The target is cell division protein BolA from Erwiniaceae: MKDSEIKKLLITSLPLEKVYVSSDSSNYFKIIAVGKIFSKLNYVQKQQLIYKQLAKYISNNTIHAISIKTYTPEEWSSNKEIGNF

The starting antibody Fv, numbered sequentially along each of VH and VL: VH: EVKLVESGGGLVQPGGSLRLSCATSGFTFSSYLMAWVRQPPGKALEWLAFIYSSNNDGTTDYSASVKGRFTISRDNSQSILYLQMNTLRAEDSATYYCARGADFEARMAYWGQGTLVTVSA VL: QVLMTQTPLSLPVSLGDQASISCRSSQSLLQSFPSDVLEWYLQKPGQSPKLLIYKASNRFSGVPDRFSGSGSGTDFTLKISRVEAEDLGVYYCFQVSLTEDTFGGGTKLEIK

Co-folded model of the target and the binder:
Amino acid sequence: MKDSEIKKLLITSLPLEKVYVSSDSSNYFKIIAVGKIFSKLNYVQKQQLIYKQLAKYISNNTIHAISIKTYTPEEWSSNKEIGNF
Amino acid sequence: EVKLVESGGGLVQPGGSLRLSCATSGFTFSSYLMAWVRQPPGKALEWLAFIYSSNNDGTTDYSASVKGRFTISRDNSQSILYLQMNTLRAEDSATYYCARGADFEARMAYWGQGTLVTVSA
Amino acid sequence: QVLMTQTPLSLPVSLGDQASISCRSSQSLLQSFPSDVLEWYLQKPGQSPKLLIYKASNRFSGVPDRFSGSGSGTDFTLKISRVEAEDLGVYYCFQVSLTEDTFGGGTKLEIK
């Protein structure tokens, strides 16, 4: 599965302000999601919200593994990691 | 009031190039998904391309029919959407519409009035 | 490729009739997304298209409640409970998938 397909899936399925997706050659994907929707969620809920959108592709092995980082827009604006993707 | 106005259509020879513009007003241009759609005379609508909001780095999608020949782009400082059309063919003759949607919501909620492109055979 | 087939191609009606327009995809739209990303548009004669329905069943702002969308997966329906003169024109469905986005071929709603 391509990085661009995961990005399209997430931005189409959730009201997110920003999504970054990167991968290696083994279908291990790193996801950064920025959204106001995270401000009312705990850590587990944030992870589950993103995972739920991708669950079909994980269960059929189209996605081998994912790493998810979530931010509110406020958290993102103060985060220095933006340029690492 | 949301407004979209296409321009740049006209008559062009096969193999030629043309750039369409879509001037926009009444909304924060950079925050919205934009689209190009065409309609040959008397035929169905054909989706050509999306460019996502600048919050999603202006990611682009193209239909297979135009990928590699057409380029969607946006100028957020001027609030203008573009379609660069290269290697034009007779089958590219159509009315071209721009549309505004949203990354999450409906894809094409507001439409321009269209600009006519005629590629002479 | 996801093919969208609309039926009928032409739907003659009398004003006040109920109308029903079908859109069928060659593969389930739920293969790409957890929800159906399917939209309905009306193009009146000589006009640009206008959005009616998004995500299969949500009416866009300002769309009369006589329009309703339903269906999931492969089979989708647009219903008009009482056709009015301003409802005449060509109706298109539009789908979004991970591979491509496509319009159906159109259904012309016209007075018989």

Every structure and binding effect described here is a computed prediction, not a measurement.

What does VH Phe104Gly + VL Ser97Val do to the starting design, our first reference? Computed binding goes down sharply, and no reliable pose emerges. Phe104, in CDR-H3, rests against BolA Ser13, Leu14 and Pro15, while Ser97, in CDR-L3, hydrogen-bonds through its backbone to BolA Lys8. Glycine has no side chain to cover that largely nonpolar patch, a likely cost, though valine may also contribute.

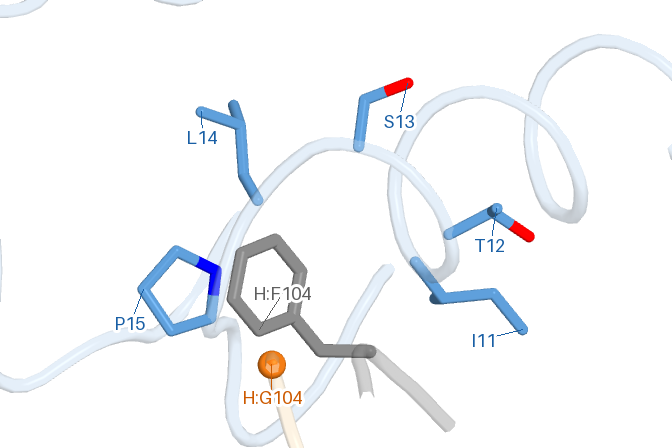
VH Phe104Gly beside BolA Ser13, Leu14 and Pro15, with the old side chain gray, the new one orange and target residues blue. Dashes in these pictures mark polar contacts in a single prediction; the text counts only contacts that most of the models share.

How does VL Ser32Gly + Leu98Ile fare? Computed binding goes down, leaving the pose uncertain. In the reference, the backbone of Ser32 in CDR-L1 bonds to BolA Tyr57, and Leu98 nestles against BolA Glu5, Lys8, Leu9 and Tyr57. Isoleucine branches closer to the backbone and may fit poorly, or glycine may loosen its loop.

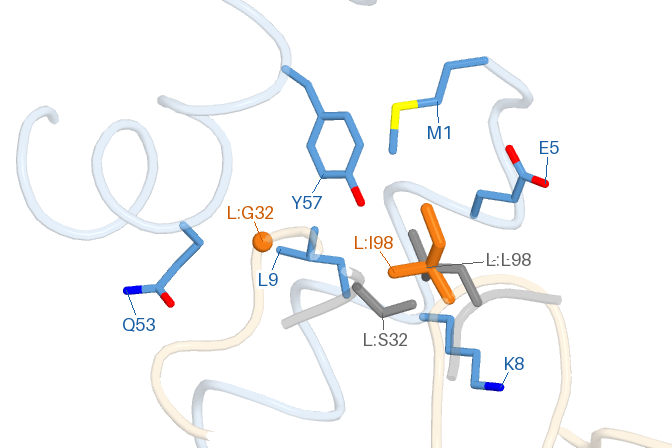
VL Ser32Gly + Leu98Ile with BolA Glu5, Lys8, Leu9 and Tyr57.

What follows from VH Thr59Glu + Phe104Asp? Down goes computed binding. Thr59, in CDR-H2, hydrogen-bonds to BolA Lys7, whereas glutamate only leans on it, forming no salt bridge. Small, charged Asp104 loses the ring's packing. The VH Asp57 salt bridge to BolA Lys18 and the VH Arg107 bond to BolA Thr12 also disappear.

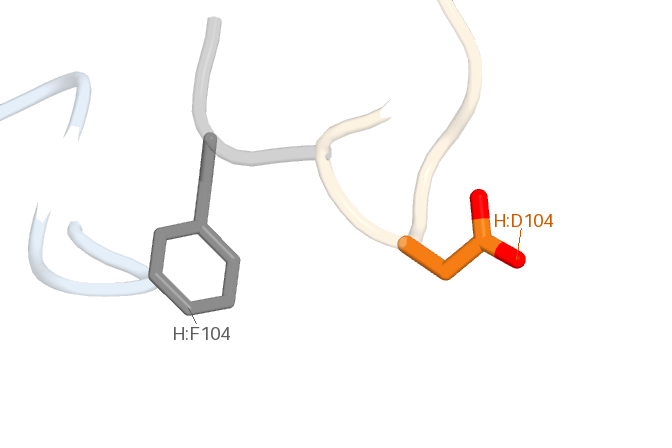
VH Phe104Asp, with the old binder laid onto the new pose and no target residue near enough to draw.

And VH Thr59Asp + Phe104Tyr? Computed binding goes up, making this the reference. Asp59 turns the hydrogen bond with BolA Lys7 into a salt bridge, Tyr104 keeps the packing on BolA Ser13, Leu14 and Pro15, and VL Pro34 now reaches Ser13. Charge pairing with the ring preserved is a plausible explanation, though neither swap is isolated.

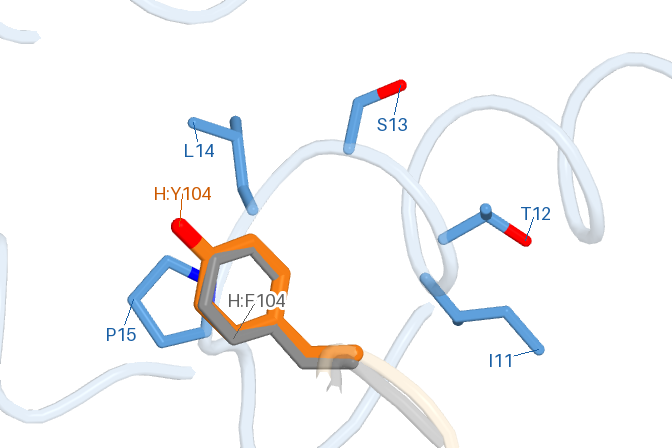
VH Phe104Tyr with BolA Ser13, Leu14 and Pro15.

Where does VH Tyr52Val + Arg107Pro + VL Ser32Arg lead? Computed binding goes far down, and the model cannot place the antibody with confidence. The swaps disturb three contacts: Tyr52 against BolA Ile11, Arg107 bonded to BolA Thr12, and the Ser32 backbone bonded to BolA Tyr57. Valine has less reach and proline cannot donate a hydrogen bond, but any of the three could be responsible.

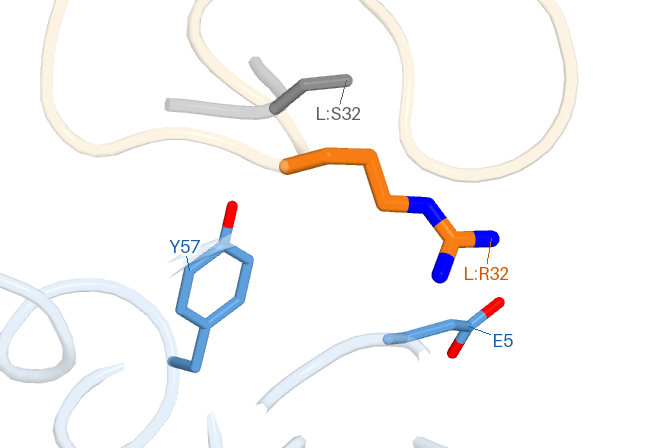
VL Ser32Arg near BolA Glu5 and Tyr57.

What about VH Tyr104Trp + VL Pro34Leu? The pair sends computed binding steeply down, with no dependable pose. Tryptophan may be too bulky where tyrosine covers BolA Ser13 to Pro15. Alternatively, CDR-L1 may need the rigidity of Pro34, which sits against BolA Ser13 and Gln53.

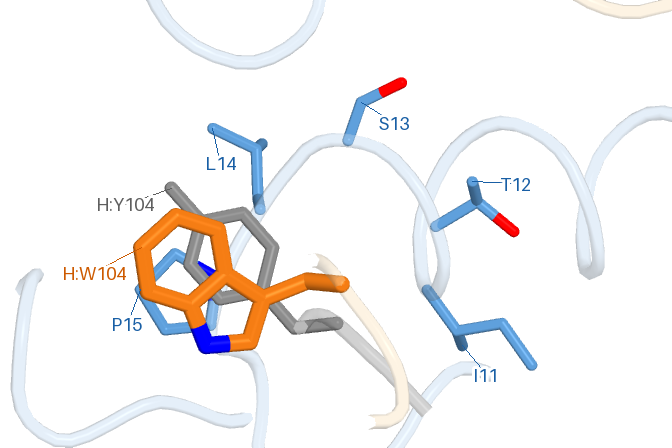
VH Tyr104Trp alongside BolA Ile11 through Pro15.

What comes of VH Asp103Asn + Ala109Ile? Computed binding goes up, and both swaps enter the reference. Asp103 only grazes BolA Ile11 and Thr12, while Asn103 packs against Ile11, perhaps because a neutral amide sits more easily beside a hydrophobic side chain. VL Val37 picks up contact with Thr12. Position 109 makes no lasting target contact either way, so any effect there is presumably indirect.

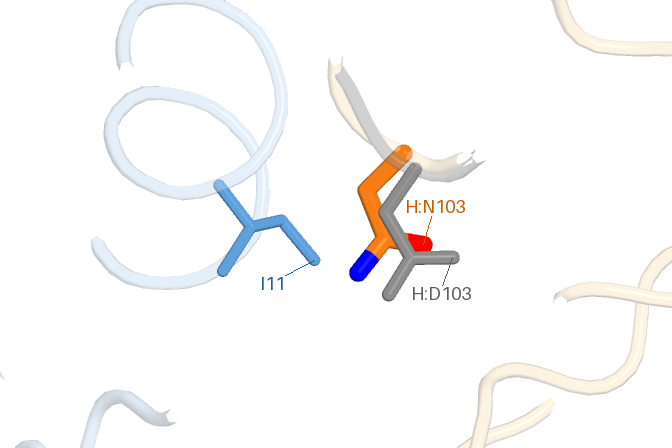
VH Asp103Asn next to BolA Ile11.

How does the reference respond to VH Arg107Lys + VL Asp101His? Computed binding goes down heavily, and the pose becomes unreliable. Arg107 hydrogen-bonds to BolA Thr12, and Asp101, in CDR-L3, forms a salt bridge with BolA Lys8. Lysine keeps arginine's charge but not its geometry, and histidine removes the negative charge facing Lys8. Either could matter.

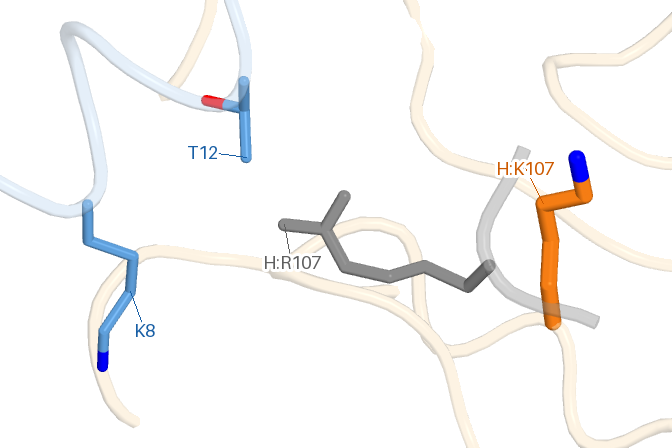
VH Arg107Lys with BolA Lys8 and Thr12.

What happens with VH Asp57Gly + VL Phe33Leu + Pro34Val? Computed binding goes a long way down. Gly57 gives up a salt bridge to BolA Lys7. Phe33 spans BolA Lys8, Leu9 and Thr12, but leucine reaches only Leu9. Val34 still meets BolA Gln53, yet VL Gln31 loses its backbone bond to BolA Tyr57. New VH Asn56 contacts with BolA Lys7, Lys18 and Val19 apparently cannot compensate.

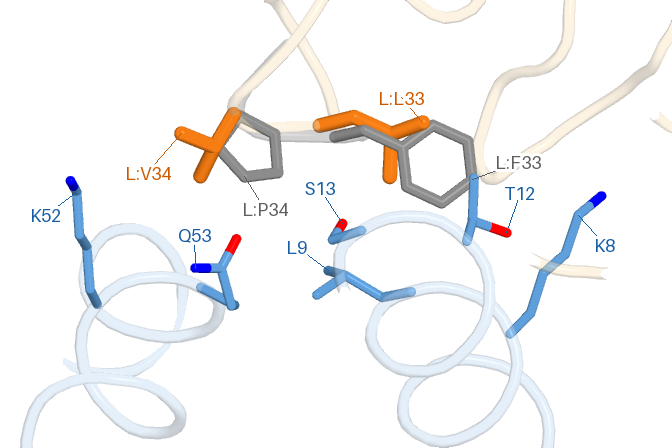
VL Phe33Leu + Pro34Val with BolA Lys8, Leu9, Thr12 and Gln53.

What is the effect of VH Tyr104Phe + VL Asp101Asn? It takes computed binding down sharply. Phenylalanine touches the same three BolA residues as tyrosine, but Asn101 merely brushes BolA Lys8, where aspartate makes a salt bridge. Since asparagine is almost the same shape, the missing charge is the likelier cause.

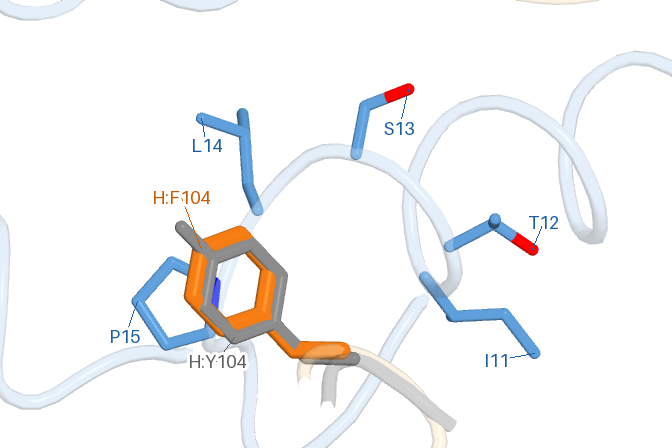
VH Tyr104Phe against BolA Ser13, Leu14 and Pro15.

How does VH Asn103Asp + Arg107Ile + VL Pro34Leu turn out? Computed binding again goes far down, without a trustworthy pose. Charge returns beside BolA Ile11, isoleucine's side chain cannot hydrogen-bond to BolA Thr12, and the proline against BolA Gln53 is replaced. All three trials changing Pro34 do badly, though always alongside other swaps.

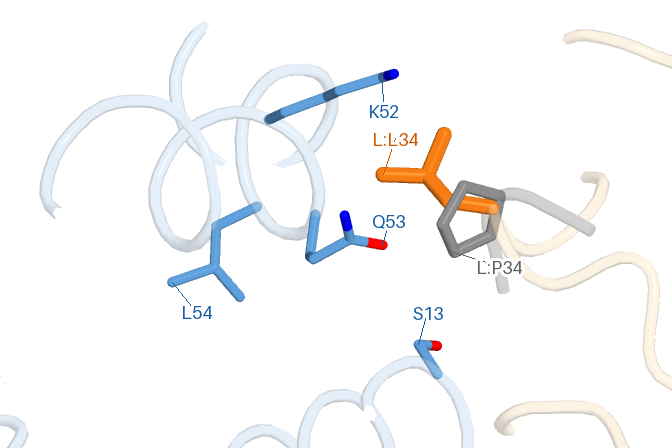
VL Pro34Leu near BolA Ser13, Lys52, Gln53 and Leu54.

What if VH Asp59Thr + Tyr104Phe restores two starting residues? Computed binding goes down. The salt bridge to BolA Lys7 reverts to a hydrogen bond, VH Asn56 slips off BolA Ile11, and the ring at 104 keeps its partners. This supports the earlier gain from the pair. The drop is also milder than when Tyr104Phe accompanies VL Asp101Asn, suggesting that the Lys8 salt bridge matters more.

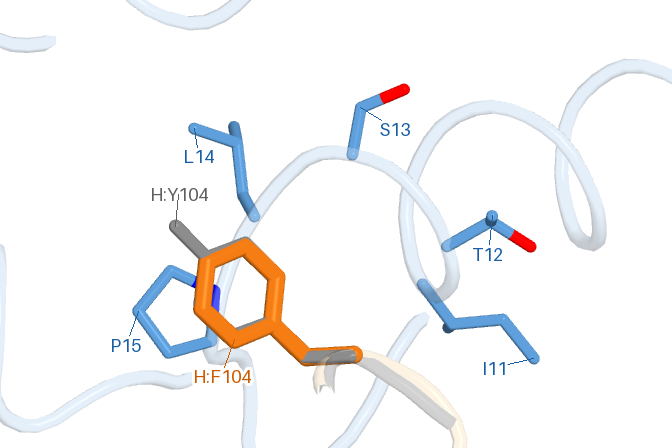
VH Tyr104Phe with BolA Ile11 through Pro15.

What does VH Asn55Asp + Tyr104Arg bring? Computed binding goes down by a wide margin. Asn55, in CDR-H2, has a backbone hydrogen bond to BolA Lys18, while aspartate hardly reaches Lys18 or its neighbor Glu17, which may repel it. Arg104 lies on BolA Thr12, Leu14 and Pro15 but leaves Ser13. VH Asp57 and Asp59 gain some packing, while VH Asn103, VL Pro34 and VL Val37 lose theirs.

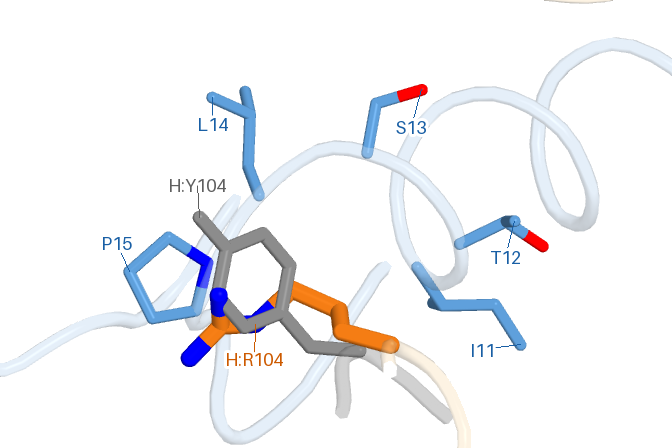
VH Tyr104Arg with BolA Thr12, Ser13, Leu14 and Pro15.

And VH Asn103Ser + VL Ser97Ala? Computed binding holds about level, so the reference stays. Ser103 still packs on BolA Ile11 and adds a hydrogen bond to its backbone, with no evident benefit. Ala97 keeps the bond to BolA Lys8, which uses the antibody's backbone and so needs no serine hydroxyl.

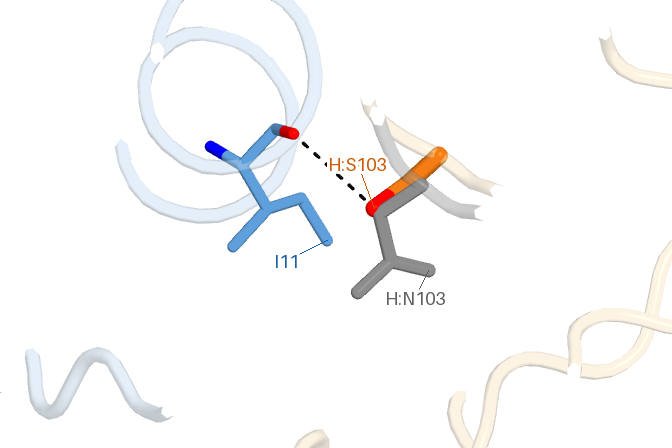
VH Asn103Ser beside BolA Ile11.

What results from VH Ser53Gly + Ala102Gln + Arg107Tyr? Computed binding goes up, and this becomes the reference. Tyr107 hydrogen-bonds to BolA Thr12, as arginine does, and also packs against it. Positions 53 and 102 have no stable target contact before or after. Still, VH Tyr52 gains BolA Lys8, and VH Asn55 gains BolA Ile11 and a bond to the Leu16 backbone. Glycine might let CDR-H2 settle closer, but the credit cannot be divided.

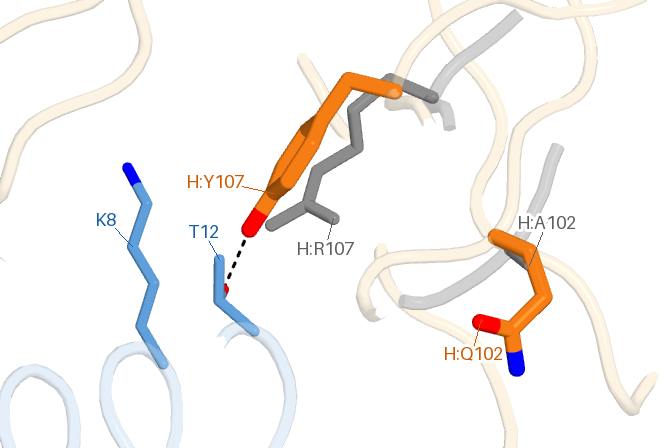
VH Arg107Tyr + Ala102Gln with BolA Lys8 and Thr12.

That design is the best overall, with computed binding far above the start. It carries VH Ser53Gly + Thr59Asp + Ala102Gln + Asp103Asn + Phe104Tyr + Arg107Tyr + Ala109Ile, with VL unchanged.

Its sequence is: VH: EVKLVESGGGLVQPGGSLRLSCATSGFTFSSYLMAWVRQPPGKALEWLAFIYGSNNDGDTDYSASVKGRFTISRDNSQSILYLQMNTLRAEDSATYYCARGQNYEAYMIYWGQGTLVTVSA VL: QVLMTQTPLSLPVSLGDQASISCRSSQSLLQSFPSDVLEWYLQKPGQSPKLLIYKASNRFSGVPDRFSGSGSGTDFTLKISRVEAEDLGVYYCFQVSLTEDTFGGGTKLEIK

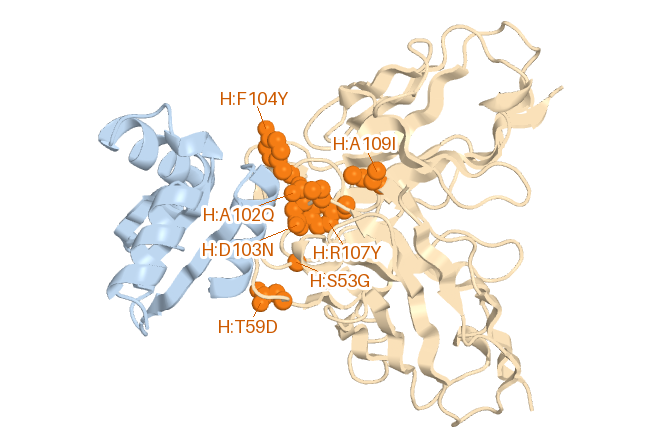
The final complex, with BolA pale blue, the antibody pale orange and side chains that differ from the start as orange spheres.

The predictions favor a binder that meets BolA's Lys7 to Thr12 helical stretch with both charge and packing. Aspartates suit its lysines: VH 59 for Lys7, and VH 61 and VL 101 for Lys8. Around BolA Ile11, they favor VH Tyr52 and a neutral asparagine or serine at VH 103. BolA Thr12 suits a side chain that both bonds and packs, such as VH Tyr107, and the Ser13 to Pro15 patch suits a single aromatic ring at VH 104. VL Phe33 and Leu98 cover BolA Lys8 and Leu9, while the CDR-L1 backbone holds Lys56 and Tyr57.

The predictions argue against neutralizing VL Asp101, putting glycine, tryptophan or a charge at VH 104, shrinking VL Phe33, replacing VL Pro34, or placing an acid beside BolA Glu17. Because every trial combines swaps, each of these preferences remains an inference.